Designing a nanobody against the Mlr3986 protein

The surface this nanobody covers on Mlr3986, a protein from Bacillota, consists of a helix and the strands and loops beside it. It mixes aliphatic and aromatic side chains with polar groups, several of them acidic.

Target sequence: MFDEFDDKEITKNQDGSFTVTTSLPEAITTYFQASNSYDSNLLAKCFAEDAILYDDGQNYHGPSAIKAHIIVANNDLLVKTDITNAIEKNSEMVITATLSGNFDGSPVALDYYFTMKDQKIVMLKIILAGD

Starting nanobody: EVQLLESGGGEVQPGGSLRLSCAASGFTIGSHHMSWYRQAPGKQREWVSVIYKNGGTDYAESVKGRFTISRDNAKNTLYLQMSSLRAEDTAVYYCAKGMSISGLLKSYWGQGTLVTVKP

This is the structural model for those sequences.
């Protein structure tokens, strides 16, 4: 049984269910929109000039490298990403999303750890969900 | 069977030029995004440039204005024209098809071609 200890907004509804009330930063919602539409220019605008993407043991520095990595990976395999959960944790926004596409092991859940500065993404870490 | 074969590396003086080639087989190069990466001794592999399926291009900031990625779909070959070369451009250069997302996707790499810019 998981307990969540972060400063996320959780509302207990009168029927005993929970609603995660998360106001996603615009850069994060735009990231997923641009990723799903394979829009490289819009994707690059989400990131700070000094942003770092960490994915699969590699660091990608700056918006040009980051957008190239995301677009190349997603567009070739027609990846679609659907957000399934959003939690604010340790001053990070942790987004769980399901990726589906033309690849072995589809669909798969990933966790996206976004760090924001001045309304831009300054750090993004992508890992398998539950790690 | 996907194969990528880089060539055109060598020694060059600072300010010099080289053209790298990557002959592809087992797939149609114009139907995929294609990239160049490089790895200097003791350093992490870094992205250099991409040409997208639609023909658009992007470059790492460190090479913008000096390197040009292109392709010849009839020859199924990717190119990197390098000019104004600097000592920090010394690396093994790889062409690549595909990318890994958290280890889920297969990337295809060539064996690389060495570029040495003499100090």
């Amino acid at each position: 049984m998981f307990d969540e200890f972060d400063d996320k907004e959780i509302t207990k509804n009168q029927d005993g269910s929970f609603t995660v009330t998360t106001s996603l930063p615009e850069a994060i919602t735009t990231y997923f929109q641009a990723s799903n539409s394979y829009d490289s220019n819009l994707l690059a605008k989400c990131f700070a000039e000094d942003a770092i993407l960490y994915d699969d043991g590699q660091n990608y520095h700056g918006p040009s490298a980051i957008k190239a990595h995301i677009i190349v990976a997603n567009n070739d395999l027609l990846v679609k990403t659907d957000i399934t959960n959003a939690i604010e944790k340790n001053s990070e926004m942790v987004i769980t999303a399901t990726l589906s596409g033309n690849f072995d092991g589809s669909p798969v859940a990933l966790d996206y750890y976004f760090t924001m500065k001045d309304q831009k993404i300054v750090m993004l870490k992508i890992i398998l969900a539950g790690d | 069977e996907v194969q990528l074969l880089e060539s055109g590396g060598g020694e060059v003086q600072p300010g010099g030029s080289l053209r790298l080639s990557c002959a592809a087989s087992g797939f149609t190069i114009g139907s995929h995004h294609m990239s160049w990466y490089r790895q200097a001794p003791g350093k992490q592999r870094e992205w250099v440039s991409v040409i997208y399926k639609n023909g658009g291009t992007d470059y790492a900031e460190s090479v913008k204005g000096r390197f040009t990625i292109s392709r010849d779909n009839a020859k199924n070959t990717l190119y990197l024209q390098m000019s104004s070369l600097r000592a920090e451009d010394t690396a093994v250069y790889y062409c690549a098809k595909g990318m890994s997302i958290s280890g889920l996707l297969k990337s295809y790499w060539g064996q690389g071609t060495l570029v040495t810019v003499k100090p």

On the target, the helix runs from S64 to L77, with D55, D56 and Y60 nearby, along with a hydrophobic stretch of strand from I126 to L128. Numbering is sequential along each chain and follows no antibody scheme. The structures and all changes in binding are computed, and none has been checked by experiment. Each mutant is made from, and compared with, the incumbent, the best design so far. Initially that is the starting nanobody, which cannot be placed reliably on the target.

Mutant 1. With S100L and L104I in the binder's CDR3, predicted binding weakens relative to the incumbent. One substitution trades a small hydroxyl side chain for a larger hydrocarbon, and the other moves a branch point next to the backbone. Neither design has a dependable pose, so contacts cannot explain the loss.

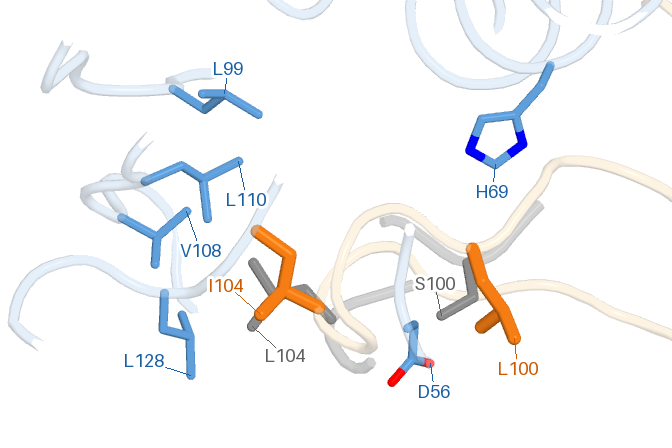
S100L and L104I near target D56, H69, V108 and L110, with old side chains gray, new ones orange and target residues blue. Each close-up shows one of several predicted models, with close polar atoms joined by dashes; the description keeps to bonds found in a majority of the models.

Mutant 2. Modeling suggests that with H33Y in CDR1 and S102D in CDR3, the binder loses affinity. The pair introduces a larger ring and a negative charge. An aspartate could be unwelcome on an acidic surface, but the placement remains uncertain and either substitution could be responsible.

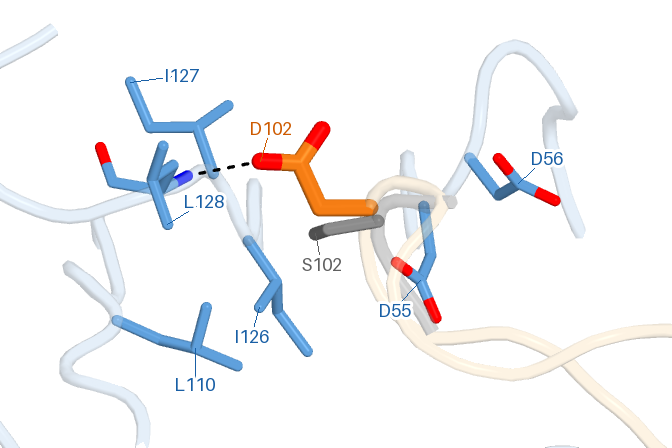
S102D with target D55, D56, L110 and I126 to L128.

Mutant 3. Put simply, H33Y with K53Q in CDR2 is predicted to make the binder stick less tightly. Glutamine removes a positive charge, though again there is no trustworthy interface to inspect. H33Y is shared with the previous mutant, which makes it a suspect without isolating it. The starting design remains the incumbent.

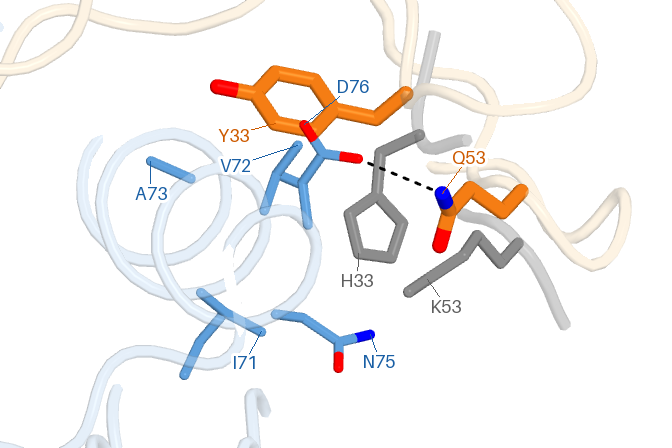
H33Y and K53Q with target I71, V72, N75 and D76.

Mutant 4. For L105H in CDR3, the prediction is improved binding, and the substitution is carried forward. The complex now has a well-defined pose, in which binder H105 rests against target L77 at the end of the helix. Histidine offers a flat packing face with polar edges, which may suit this spot better than leucine, although there are no reliable leucine contacts to compare.

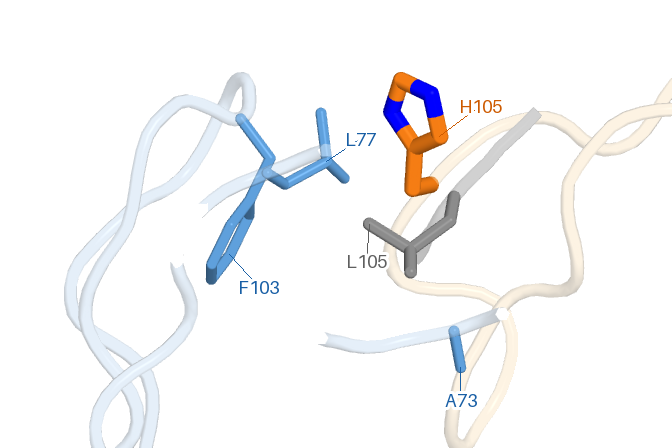
L105H with target A73, L77 and F103.

Mutant 5. Modeling suggests that with M99I and G103R in CDR3, the binder gains affinity, and both enter the incumbent. Binder G103 hydrogen-bonds to target D56 through its backbone, whereas R103 packs against that aspartate and forms a salt bridge. Binder M99 lies against target H69, V72 and A73, while I99 only grazes these and Y60. Elsewhere, binder Y37 gains a hydrogen bond to target Y60, binder W47 packs against the same ring, and binder S100 settles against target D56. Packing is lost between binder V50 and target A68, and between binder L104 and target L110. The salt bridge is an attractive explanation, but the two substitutions are not separated.

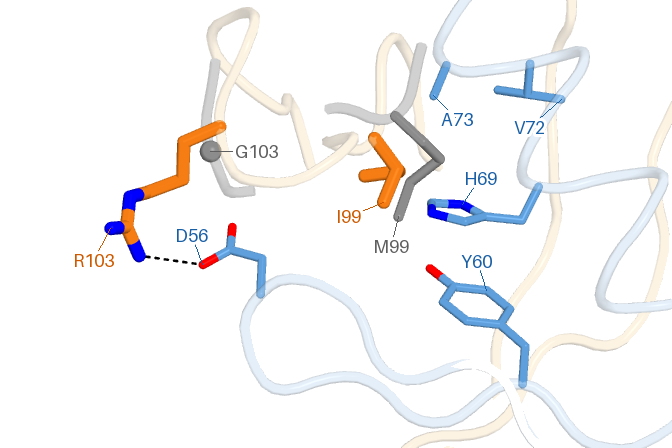
M99I and G103R with target D56, Y60, H69, V72 and A73.

Mutant 6. S31G in CDR1 is expected to leave the binder sticking about as tightly as before. Serine and glycine alike only brush target D76, so the hydroxyl probably contributes little at this edge of the interface. The incumbent keeps S31.

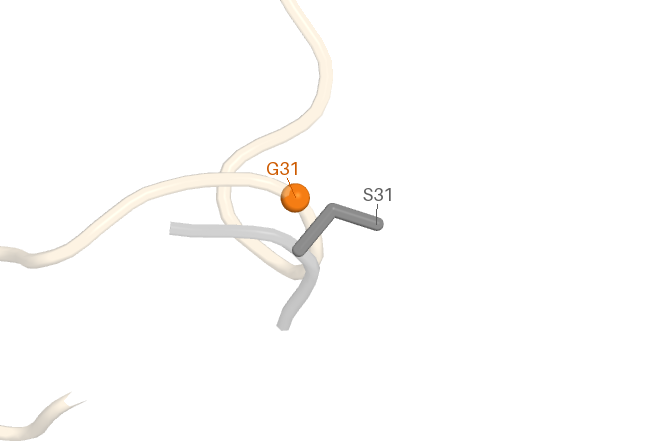
S31G, with no target residue close enough to be drawn.

Mutant 7. With I101Y in CDR3, predicted binding is greatly weakened. In the incumbent, binder I101 nestles against target H69, A73 and I126, spanning helix and strand, while its backbone hydrogen-bonds to target D55. The mutant has no reliable pose. A likely reading is that a space suited to a compact aliphatic group cannot take a long ring with a polar tip.

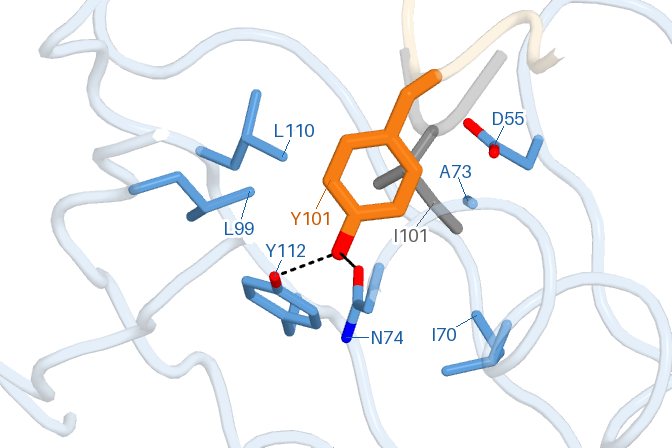
I101Y with target D55, I70, A73, L110 and Y112.

Mutant 8. Modeling suggests that with Y52F in CDR2 and S100T in CDR3, the binder loses much of its affinity. Binder Y52 ordinarily leans on target I71. Binder S100 packs against and hydrogen-bonds to target D56, with a backbone hydrogen bond to target H69 as well. Removing a hydroxyl and adding a methyl look conservative, yet the mutant can no longer be placed with confidence. Crowding at binder position 100 is plausible, but Y52F cannot be excluded.

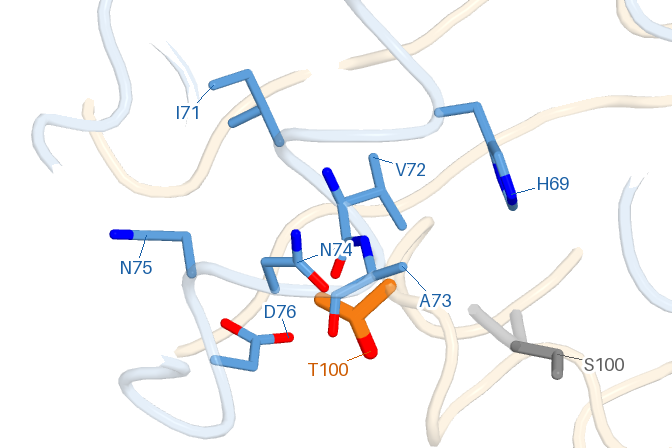
S100T, laid onto the earlier design's pose, with target H69 and I71 to D76.

Mutant 9. In plain terms, I101Y with H105P is predicted to make the binder stick far less tightly. In the incumbent, H105 hydrogen-bonds to the backbone of target A73 as well as touching target L77. Proline cannot supply that bond and restricts the loop. No dependable pose survives, but I101Y does that alone, so the proline's own cost is unknown.

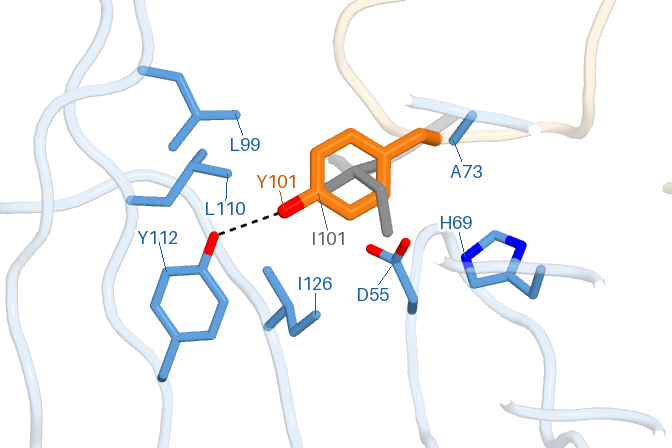
I101Y with target D55, H69, A73, L110 and I126.

Mutant 10. For I101Y with S102I, the prediction is much weaker binding than the incumbent's. Binder S102 hydrogen-bonds to target D55 through both backbone and side chain, bonds to the backbone of target I126, and sits against target L110, I126 and I127. Isoleucine might suit those hydrophobic neighbors, but it lacks the hydroxyl. The pose is unresolved, and we learn only that S102I does not rescue I101Y.

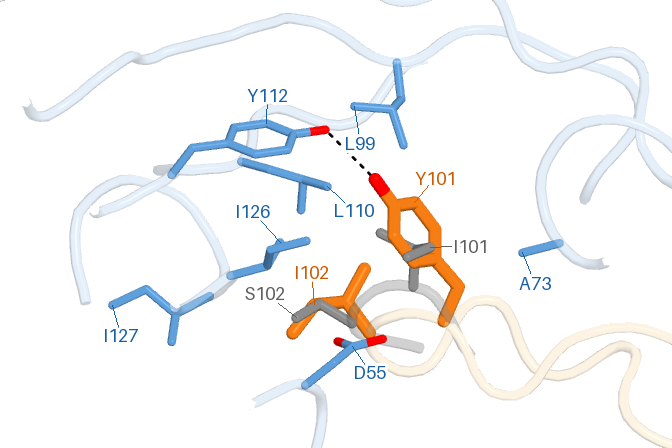
I101Y and S102I with target D55, A73, L110, I126 and I127.

Mutant 11. Modeling suggests that with S31K in CDR1 and D58E in CDR2, affinity falls sharply. Binder S31 lies just within reach of target D76, and binder D58 forms a salt bridge with target K67. On charge alone both substitutions look reasonable, yet the mutant has no settled placement. The longer side chains may fit poorly, but the contacts do not account for so large a loss.

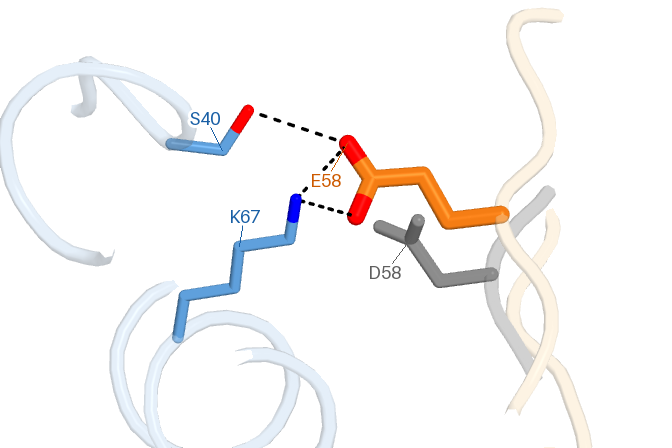
D58E with target S40 and K67.

Mutant 12. Put simply, S102G is expected to loosen the binder's grip a great deal. Glycine removes the side chain that bonds to target D55 and the I126 backbone, and the pose becomes uncertain. This single substitution shows that binder position 102 matters in the model, presumably through its hydrogen bonds and packing, perhaps also by restraining the loop.

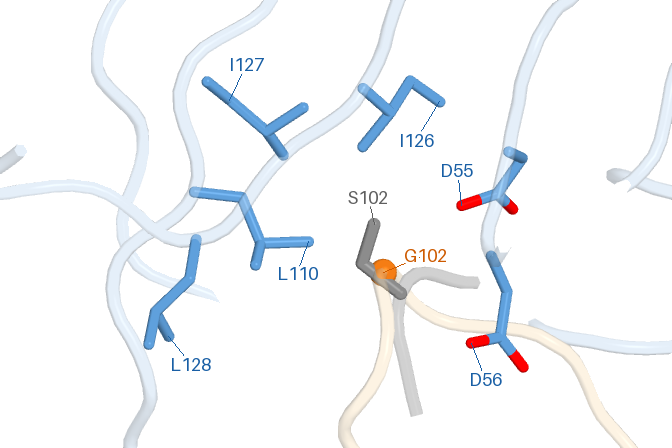
S102G with target D55, D56, L110 and I126 to L128.

Mutant 13. With H32N in CDR1 and I99P in CDR3, computed binding is far weaker. Both original residues make only glancing contact, binder H32 with target D76 and binder I99 with target Y60, H69, V72 and A73. Those contacts hardly explain why the mutant lacks a credible pose. Proline may distort the backbone leading into binder residues 100 to 103, although H32N could contribute.

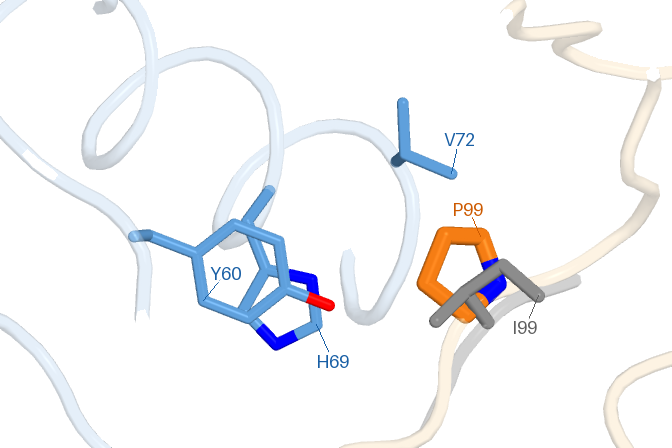
I99P with target Y60, H69 and V72.

Mutant 14. Modeling suggests that with I99V and S102T, the binder gains affinity, and this mutant becomes the incumbent. Binder V99 skims the same target residues as I99. Binder T102 preserves the hydrogen bonds to target D55 and the I126 backbone, and still packs against target L110 and I127, while exchanging packing on I126 for L128. Keeping the hydroxyl and adding a methyl plausibly suits this mixed polar and hydrophobic patch, though the valine may share the credit.

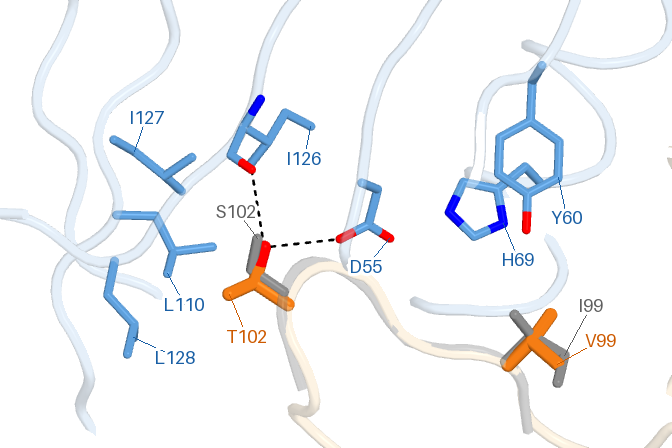
I99V and S102T with target D55, Y60, H69, L110 and I126 to L128.

Mutant 15. S100I with I101F is predicted to make the binder hold on far less tightly. Isoleucine cannot reproduce the side-chain hydrogen bond from binder S100 to target D56. Phenylalanine must fit where binder I101 is now surrounded by target D55, H69, I70, A73 and I126. The mutant cannot be positioned reliably. This agrees with the tyrosine results in suggesting that rings are too bulky here, but I101F is not tested alone.

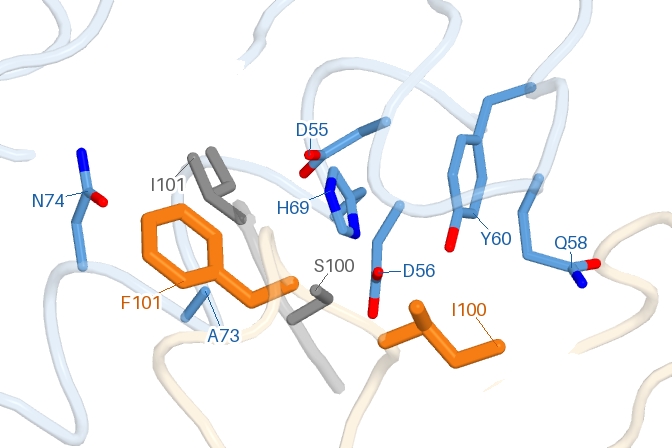
S100I and I101F with target D55, D56, Y60, H69 and A73.

Mutant 16. For S35G in CDR1, the prediction is greatly weakened binding. Binder S35 makes only slight contact with target V72, and glycine makes no persistent contact. The larger changes lie elsewhere: binder Y37 loses its hydrogen bond and packing with target Y60, and binder Q44 loses its hydrogen bond to target N59, although binder V99 gains packing on target H69. The serine may therefore support the arrangement that brings the framework against the target.

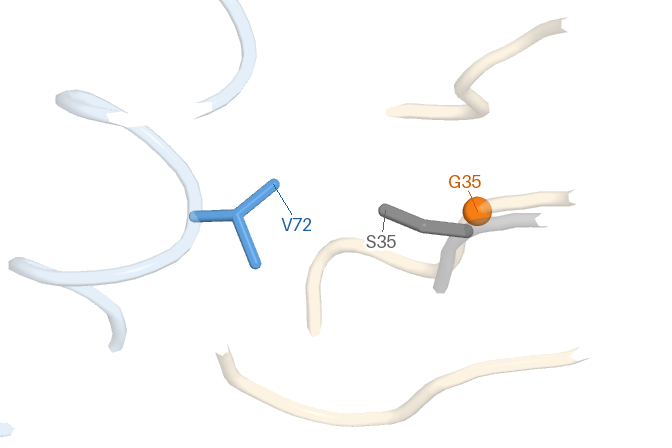
S35G with target V72.

Mutant 17. Modeling suggests that with G98P in CDR3, the binder suffers a large loss of affinity. Binder G98 has no lasting target contact, whereas proline packs against target V72. However, binder S100 no longer packs against target D56, and binder I101 loses its packing on target H69 and I70. Glycine probably permits a backbone shape that seats the following residues, and the new contact does not appear to compensate. The incumbent stands.

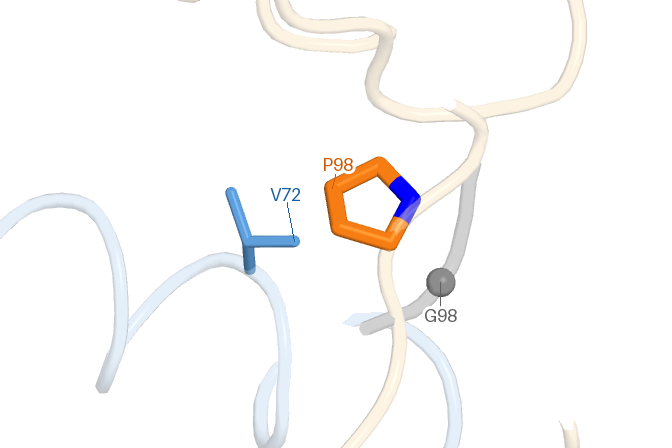
G98P with target V72.

The best design overall is mutant 14, which differs from the start by M99V, S102T, G103R and L105H, all in CDR3. It is predicted to bind far better than the starting nanobody, with a confidently modeled interface.

Final nanobody: EVQLLESGGGEVQPGGSLRLSCAASGFTIGSHHMSWYRQAPGKQREWVSVIYKNGGTDYAESVKGRFTISRDNAKNTLYLQMSSLRAEDTAVYYCAKGVSITRLHKSYWGQGTLVTVKP

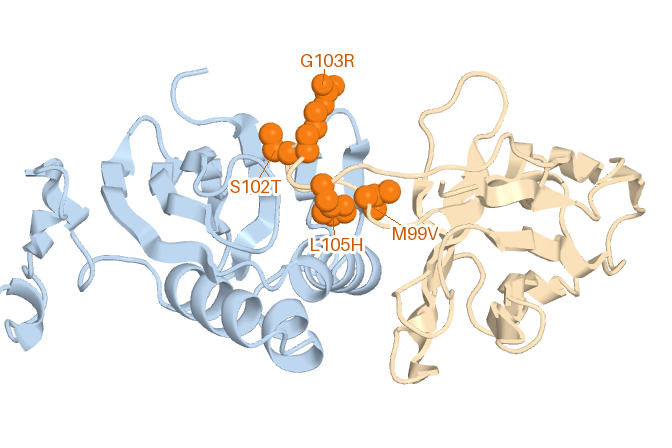
The whole final complex, with the target pale blue, the binder pale orange and the side chains that differ from the start as orange spheres.

The predictions favor a binder whose CDR3 residues 100 to 105 link the target's acidic pair, D55 and D56, with the neighboring hydrophobic surface. A small hydrogen-bonding serine at binder position 100 and a positive arginine at 103 engage target D56. Binder position 101 suits an aliphatic isoleucine, lodged between the helix and target I126. Position 102 suits a small hydroxyl side chain, threonine in the best design, that bonds to target D55 and the I126 backbone. Binder L104 covers target F103, and a histidine at binder position 105 combines packing on target A73 and L77 with a hydrogen bond to the A73 backbone.

Around that loop, the favored design retains a broad supporting surface. Along the helix, binder H33 meets target V72 and N75, and binder Y52 meets target A68 and I71. Salt bridges join binder K53 to target D76 and binder D58 to target K67. In the framework, the aromatic Y37 and W47 lie against target Y60, while the polar Q44 and R45 hydrogen-bond to target N59 and Q58, respectively.

The predictions argue against tyrosine, and probably other large rings, at binder position 101, against glycine at 102 or 35, and against proline at 98. Larger side chains at 100 and prolines at 99 or 105 also fare poorly, though only in combinations. Binder S35 and G98 are worth preserving even though they scarcely reach the target, since they appear to position the residues that do.